Replacements in a minibinder against a DNA-binding protein

A phenylalanine stood out at the binding site of this target, a DNA-binding protein, between a group of acidic side chains and a largely nonpolar helical face. The starting design was an 80-residue minibinder. Nothing was measured: all structures and binding outcomes were computed.

Target sequence: MLYLLDADTLITGDRRAYPLRRFPVFWEWLRHQGTLGNVKIPLEQFEEVTSGRGDIVDWLCTEECRAALILAEDLDPALVADTTLQGYGPLDENGVELVGRDPFLVAYGRVEPGERTVVSFEVSKPGKQGANRKVPDVCRDFGVPCCSLFDMIEALDFTTAWQQP

Starting binder sequence: MERDEERAARALAMAARFRRALKRADDSGDDGDFEEVVALFKELRRPFREYPYLGEYSKFRRAFYKFYLRRRMRQRERAA

The two are predicted to dock like this:
Amino acid sequence: MLYLLDADTLITGDRRAYPLRRFPVFWEWLRHQGTLGNVKIPLEQFEEVTSGRGDIVDWLCTEECRAALILAEDLDPALVADTTLQGYGPLDENGVELVGRDPFLVAYGRVEPGERTVVSFEVSKPGKQGANRKVPDVCRDFGVPCCSLFDMIEALDFTTAWQQP
Amino acid sequence: MERDEERAARALAMAARFRRALKRADDSGDDGDFEEVVALFKELRRPFREYPYLGEYSKFRRAFYKFYLRRRMRQRERAA
């Protein structure tokens, strides 16, 4: 199973769940999962994180993190456009800007939906329409599994003792 | 291997070609201009994927994605 990280899982993960300065063991584990091929951040979401500032940006920009965590896979832009049209419907220019890079994340999951899970902190809101649709709801339409960061941590069995000799 | 300055200059030149082709295809709506954008994007992939230019690559993928999306929406409107 390949877990695909949304940008907010890293930003909010650092800000609220596992601050880098307090829980370095978690972030070392996450990078290790990247080297194993279990966890990746798509290039577009990587750039969303690194357009900001903070400890999480500095950490993610290290050569070790880039090598371990970036999913630099070729993604067909036609698949992304189809994901946008089928998942969000026709959008005006403001709608395209509002969905941002989310259609890329979903499209990466569509490449191998039985073998890839999107990781997002967004909460399902089935009544939302157009550009306001949430990632879990769009993923569901395409049969792409979607879970929280905490669901991923449980599935990959993170413990603070993961680095034992 | 190619010097970083030479690689950057070549990447910028290819980026400029790609952006001009995008504008031409958007303005004309012509299938030949669209095919040129597709061909240029495929050429762009190689120089940007080998080095720390992944950010530039992502920008071109997003630009091409938005271009493709605009084309699909225009085709739907004409078919209606």
């Amino acid at each position: 199973m390949l877990y695909l990280l949304d940008a907010d899982t890293l930003i909010t993960g650092d800000r609220r769940a596992y601050p880098l300065r307090r829980f370095p063991v978690f972030w070392e584990w996450l990078r290790h999962q990247g080297t194993l091929g279990n966890v990746k951040i798509p290039l577009e979401q990587f750039e969303e994180v690194t357009s900001g500032r903070g400890d999480i940006v500095d950490w993610l920009c290290t050569e070790e993190c880039r090598a371990a965590l970036i999913l630099a896979e070729d993604l067909d832009p036609a698949l992304v456009a189809d994901t946008t049209l089928q998942g969000y419907g026709p959008l005006d220019e403001n709608g395209v800007e509002l969905v941002g890079r989310d259609p890329f994340l979903v499209a990466y999951g569509r490449v191998e939906p039985g073998e890839r899970t999107v990781v997002s902190f967004e909460v399902s809101k089935p009544g939302k329409q157009g550009a306001n649709r949430k990632v879990p709801d769009v993923c569901r339409d395409f049969g792409v599994p979607c879970c929280s960061l905490f669901d991923m941590i449980e599935a990959l069995d993170f413990t603070t003792a993961w680095q034992q000799p | 291997m190619e010097r970083d300055e030479e690689r950057a200059a070549r990447a910028l030149a290819m980026a400029a070609r790609f952006r001009r082709a995008l504008k031409r295809a958007d303005d004309s709506g012509d299938d030949g201009d669209f095919e040129e954008v597709v061909a240029l994007f495929k050429e762009l992939r190689r120089p940007f994927r080998e080095y720390p230019y992944l950010g530039e690559y992502s920008k071109f993928r997003r630009a091409f994605y938005k271009f493709y999306l605009r084309r699909r929406m225009r085709q739907r409107e004409r078919a209606a």

That phenylalanine, target F104, lay against binder R62 and Y65. Both belonged to the binder's third helix, which reached from target L43, E44 and E47 to target A81, T84 and L85. The second helix and the following loop added contacts around target D74 and P77. Each variant was made from the incumbent, the best design so far, and compared with it.

1. With R61→V and L69→M installed, the design was predicted to be an inferior binder. Binder R61 had formed a salt bridge with target E44 and hydrogen bonds to target Y108 and the E73 backbone; valine only rested against target F104. Methionine kept the leucine's contacts with target A81 and T84 but missed L85, and the binder shifted on the target. Losing the arginine's polar links was a plausible cause, though neither replacement was isolated.

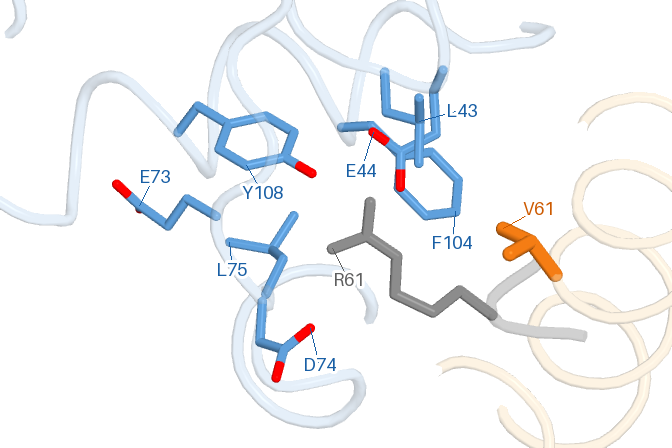
R61→V near target E44, E73, F104 and Y108, with the old side chain gray, the new one orange and target residues blue. The close-ups each come from a single predicted structure, whose polar contacts are dashed; some don't hold up in repeat predictions, and the text doesn't count them.

2. Scored R45→Y, F64→Y and K66→A. Verdict: a large predicted loss. Binder Y45 still touched target D74 but could not supply the arginine's salt bridge, while binder Y64 lay on target P77 as the phenylalanine had. Alanine gave up both the lysine's contact with target V96 and its salt bridge to target E97. Removing two charge pairs from an acidic site probably mattered, although the added hydroxyl at binder position 64 could also have contributed.

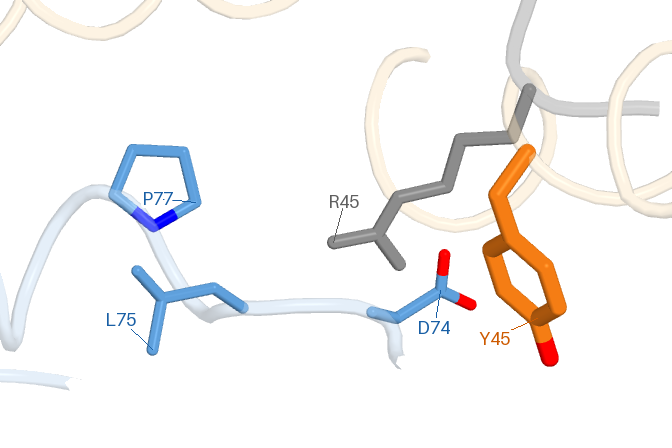
R45→Y beside target D74, L75 and P77.

3. F64→D vs. the incumbent, in predicted binding: advantage to the incumbent. Aspartate remained against target P77, while binder Y68 moved off target A81 and onto that proline. A proline ring offers a nonpolar surface that suits an aromatic partner and does nothing to compensate a carboxylate for lost water. The contact therefore seemed to have survived with the less suitable chemistry.

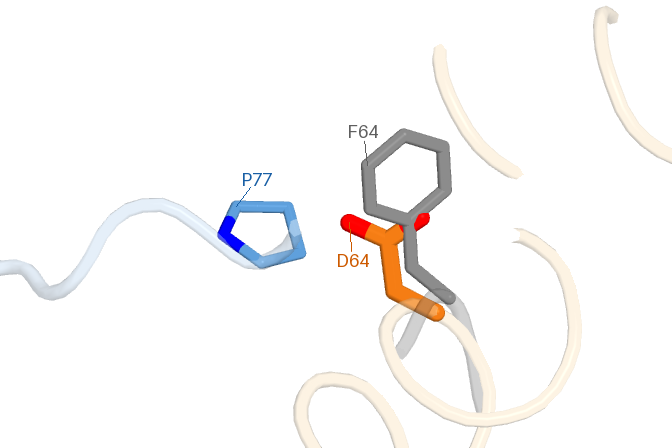
F64→D beside target P77.

4. With Y57→H and Y65→A installed, the design was expected to bind less well. Histidine exchanged a hydrogen bond to target D74 for contact with target L43. Binder Y65 had covered target V80, A81, T84 and F104 and hydrogen-bonded to T84, whereas alanine reached only V80 and F104. New contacts from binder Y51 and L54 did not make up the difference. The missing ring at position 65 was the likelier cause, but the two effects were not separated.

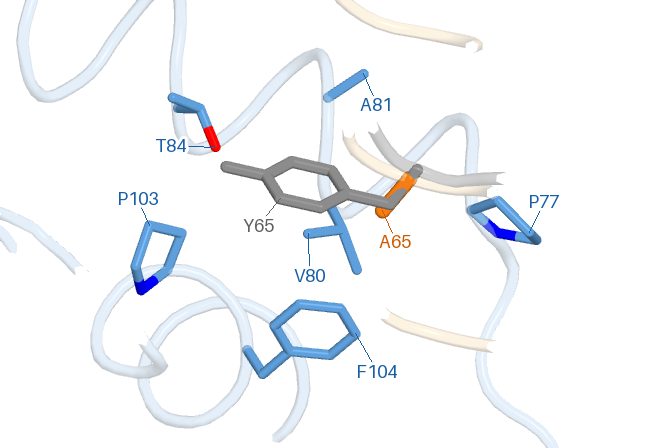
Y65→A among target V80, A81, T84 and F104.

5. Scored G55→L. Verdict: a predicted gain. Glycine, near the start of the binder's third helix, had met target E47 through a backbone hydrogen bond. Leucine instead laid a side chain against target F46 and E47, and binder Y51 in the adjoining loop settled onto target F46 and R66. The added packing apparently outweighed the contacts that binder R49 and Y57 lost with target D74. This variant became the incumbent.

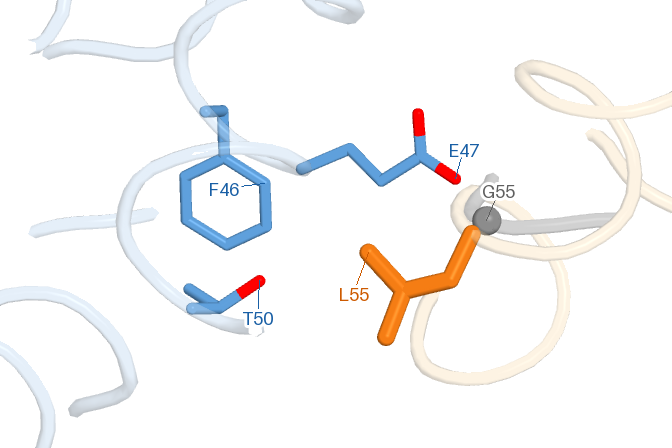
G55→L beside target F46, E47 and T50.

6. M73→Q vs. the incumbent, in computed binding: about a tie. Methionine, late in the binder's third helix, had touched the target loop at P90 and L91. Glutamine touched target L85 and P90 and hydrogen-bonded to the L91 backbone. Binder Y57 regained its bond to target D74, while binder L69 left target A81. These exchanges seemed to cancel, and M73 was kept.

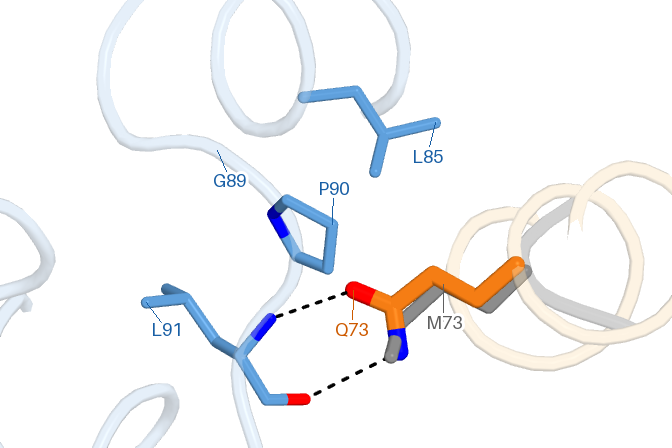
M73→Q near target L85, P90 and L91.

7. With L54→N and K66→L installed, the design was modelled as a weaker binder. Asparagine stayed on target L43, offering a polar amide to a nonpolar partner. Binder L66 only grazed target V96 and could not pair with target E97 as lysine had. Either change could have been costly, and a new salt bridge from binder R70 to target E93 did not rescue the variant.

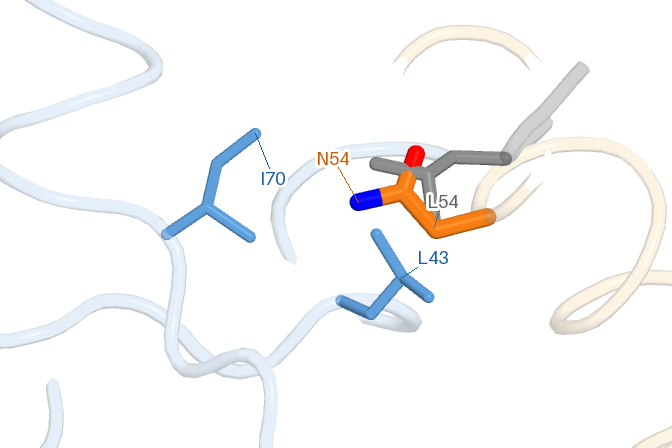
L54→N beside target L43 and I70.

8. Scored Y51→E and L69→K. Verdict: a large predicted loss. The variant could not be placed reliably on the target, so only the old contacts could be read. Binder Y51 had rested on target F46 and R66, and binder L69 on target A81, T84 and L85. Both positions now carried charges, and the cost of burying lysine against that mostly nonpolar patch was one reasonable explanation.

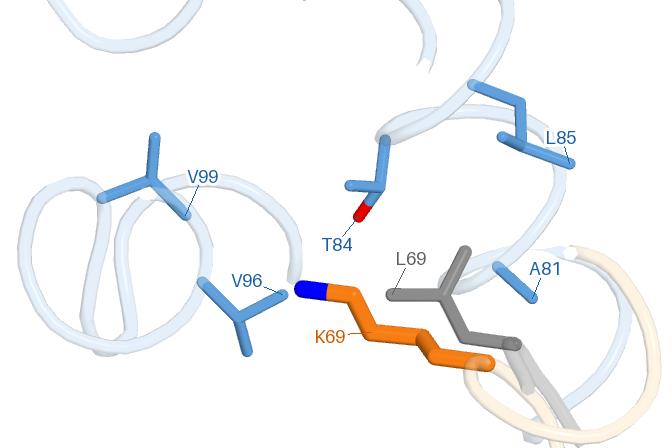
L69→K near target A81, T84 and L85, with the variant laid onto the earlier design's pose.

9. R61→V with L69→V vs. the incumbent, in predicted binding: a wide advantage to the incumbent. Binder V61 touched target F104 but lacked the arginine's links to target E44 and Y108. Binder V69 reached only target T84, one of the leucine's three partners. The binder shifted, and its R45 left target D74 for E44 and Y108. Both valines seemed too short for their places, and another arginine taking over the vacated partners did not restore the predicted binding.

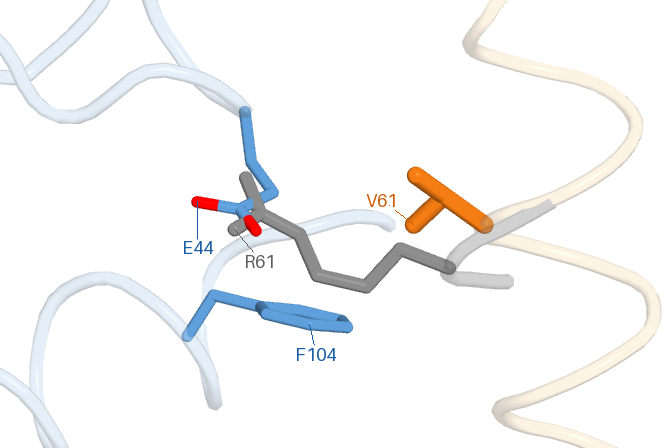
R61→V near target E44 and F104, with the old binder laid onto the new pose.

10. With K66→E installed, the design was predicted to be an inferior binder. Lysine had lain along target V96 and paired with target E97. Glutamate scarcely reached V96 and put a negative charge where E97 had found a positive one. Binder R72 also lost a salt bridge to target D82. This single replacement supported a preference for a long, positive side chain here, in keeping with the earlier alanine and leucine variants.

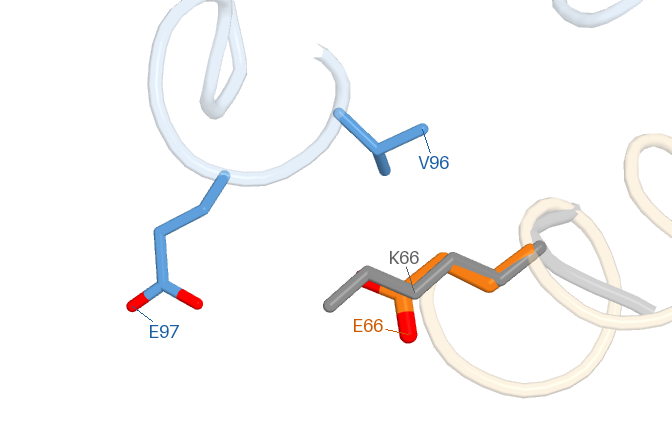
K66→E beside target V96 and E97.

11. Scored S58→A and L69→F. Verdict: a predicted gain. Alanine stayed against target L43 and E47, giving up the serine's hydrogen bond to E47. Phenylalanine kept the leucine's contacts with target A81, T84 and L85 and extended to L91 and V96. Fuller coverage of this nonpolar patch was the likely benefit, though alanine's preference for helices might also have helped. Both replacements passed into the new incumbent.

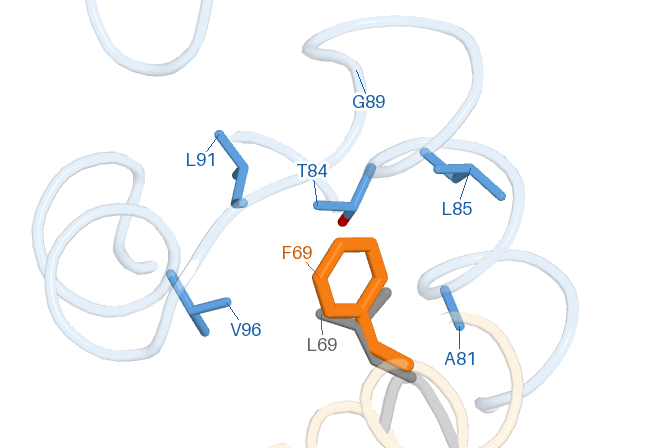
L69→F among target A81, T84, L85, L91 and V96.

12. R61→H, Y65→R and M73→N vs. the incumbent, in computed binding: a wide advantage to the incumbent. No dependable bound arrangement emerged. The variant had lost the arginine that linked target E44 and Y108, the tyrosine that covered target V80, A81 and F104 and bonded to T84, and the methionine on target P90. Disturbing two central positions at once, one by putting a charge on a nonpolar surface, probably mattered more than the peripheral change.

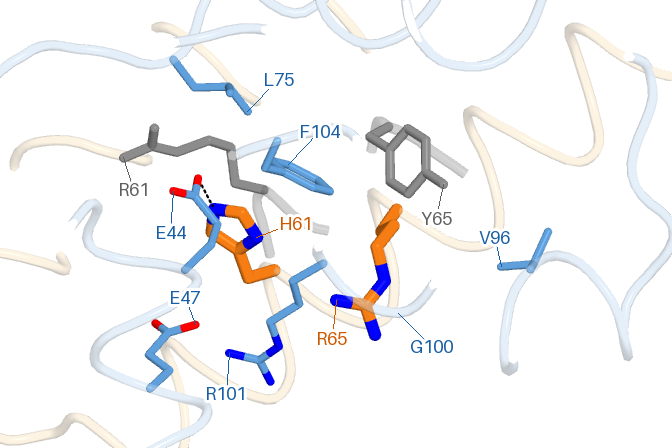
Y65→R and R61→H near target E44, E47, R101 and F104.

13. With Y57→Q, R72→K and R76→L installed, the design was expected to be a roughly equivalent binder. Glutamine lost the tyrosine's contact with target L43. Lysine dropped the salt bridge to target D82 and merely brushed target L85, while leucine lay on L85 as binder R76 had. Elsewhere, binder R61 gained a salt bridge to target D74, and binder M73 reached target L85. The three positions appeared tolerant, unless opposing effects had cancelled. None of the replacements was kept.

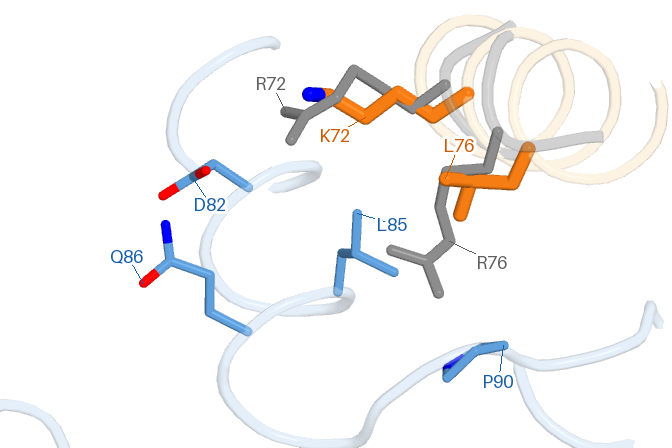
R72→K and R76→L near target D82, L85, Q86 and P90.

14. Scored R62→Y. Verdict: a large predicted loss. Binder R62 had formed a salt bridge with target E47 and lain against target R101 and F104, despite sharing the charge of R101. With tyrosine, the binder's placement became uncertain. The arginine's pairing and fit presumably outweighed any repulsion, so a nearby like charge was not by itself a sign of a poorly suited residue.

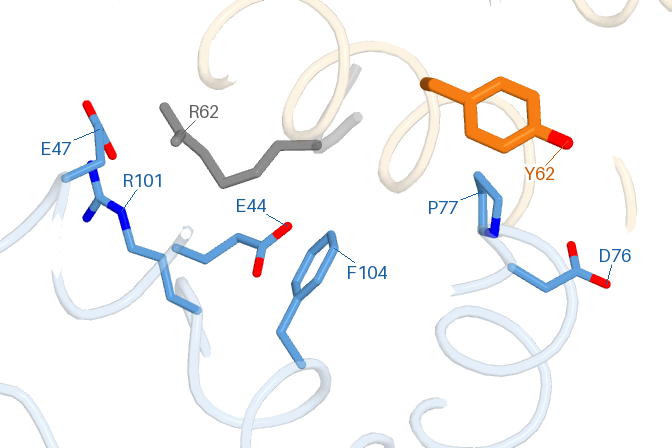
R62→Y near target E47, R101 and F104, with the variant laid onto the earlier design's pose.

15. R45→K, L54→V and R72→V vs. the incumbent, in predicted binding: advantage to the variant. Lysine, in the binder's second helix, preserved the salt bridge to target D74, and binder V54 preserved the nonpolar contact with target L43. Binder V72 gave up the salt bridge to target D82 and only skimmed target L85. The contacts did not explain the gain. All three replacements were carried forward.

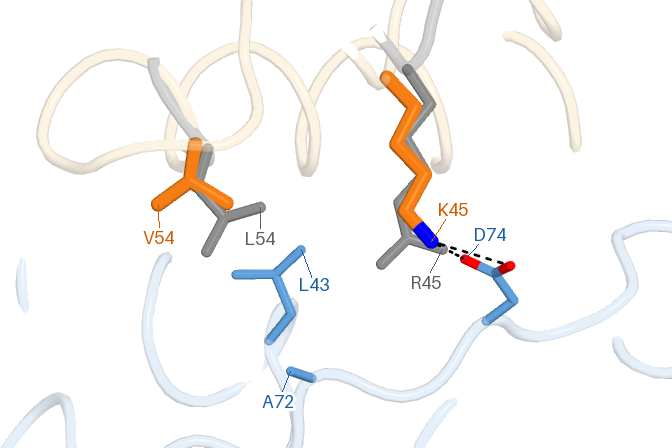
R45→K and L54→V near target L43, A72 and D74.

16. With R61→Q installed, the design was modelled as an inferior binder. Glutamine hydrogen-bonded to target E44 and touched target F104, but the arginine's salt bridge to E44 and hydrogen bond to target Y108 were gone. Made alone, this replacement suggested that the position needed charge and reach as well as polarity, consistent with the valine and histidine variants. R61 stayed.

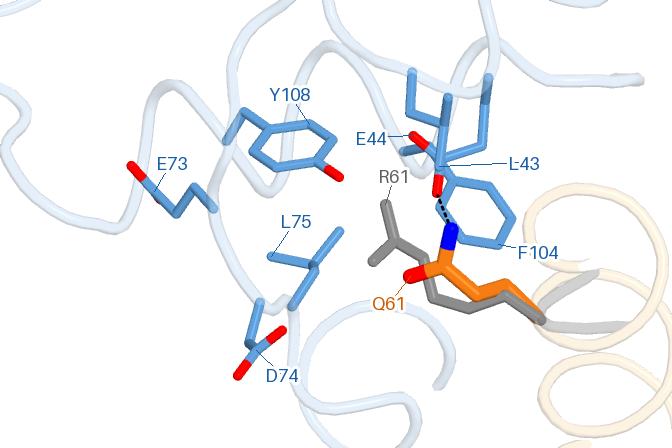
R61→Q near target E44, F104 and Y108.

The best design overall was variant 15, which was predicted to bind far better than the start and had a confidently modelled interface. It carried R45→K, L54→V, G55→L, S58→A, L69→F and R72→V.

Final binder sequence: MERDEERAARALAMAARFRRALKRADDSGDDGDFEEVVALFKELKRPFREYPYVLEYAKFRRAFYKFYFRRVMRQRERAA

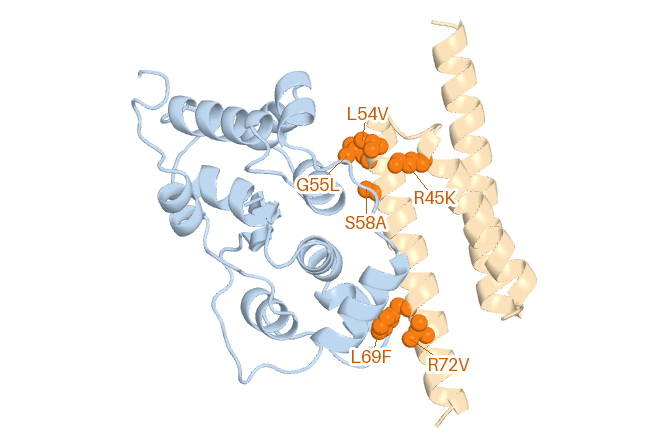
The whole final complex, with the target pale blue, the binder pale orange and side chains that differ from the start shown as orange spheres.

The predictions favored a binder that met the target's acidic residues with long, positive side chains: R61 for target E44 and Y108, R62 for target E47, and K66 for target E97. Single replacements supported each of these, while the case for lysine or arginine at binder position 45, facing target D74, rested on combined changes.

They also favored broad nonpolar coverage, with binder L55 on target F46 and binder F64 on target P77. Combined changes pointed to aromatic rings at binder positions 65, over target V80 and F104, and 69, spanning target A81, L85, L91 and V96. Small nonpolar residues suited binder positions 54 and 58 beside target L43, and positions 57, 72, 73 and 76 appeared more forgiving. The changes to avoid, by these predictions, were removing or reversing the central positive charges, shrinking the side chains at binder positions 65 and 69, and placing charges against the target's nonpolar patches.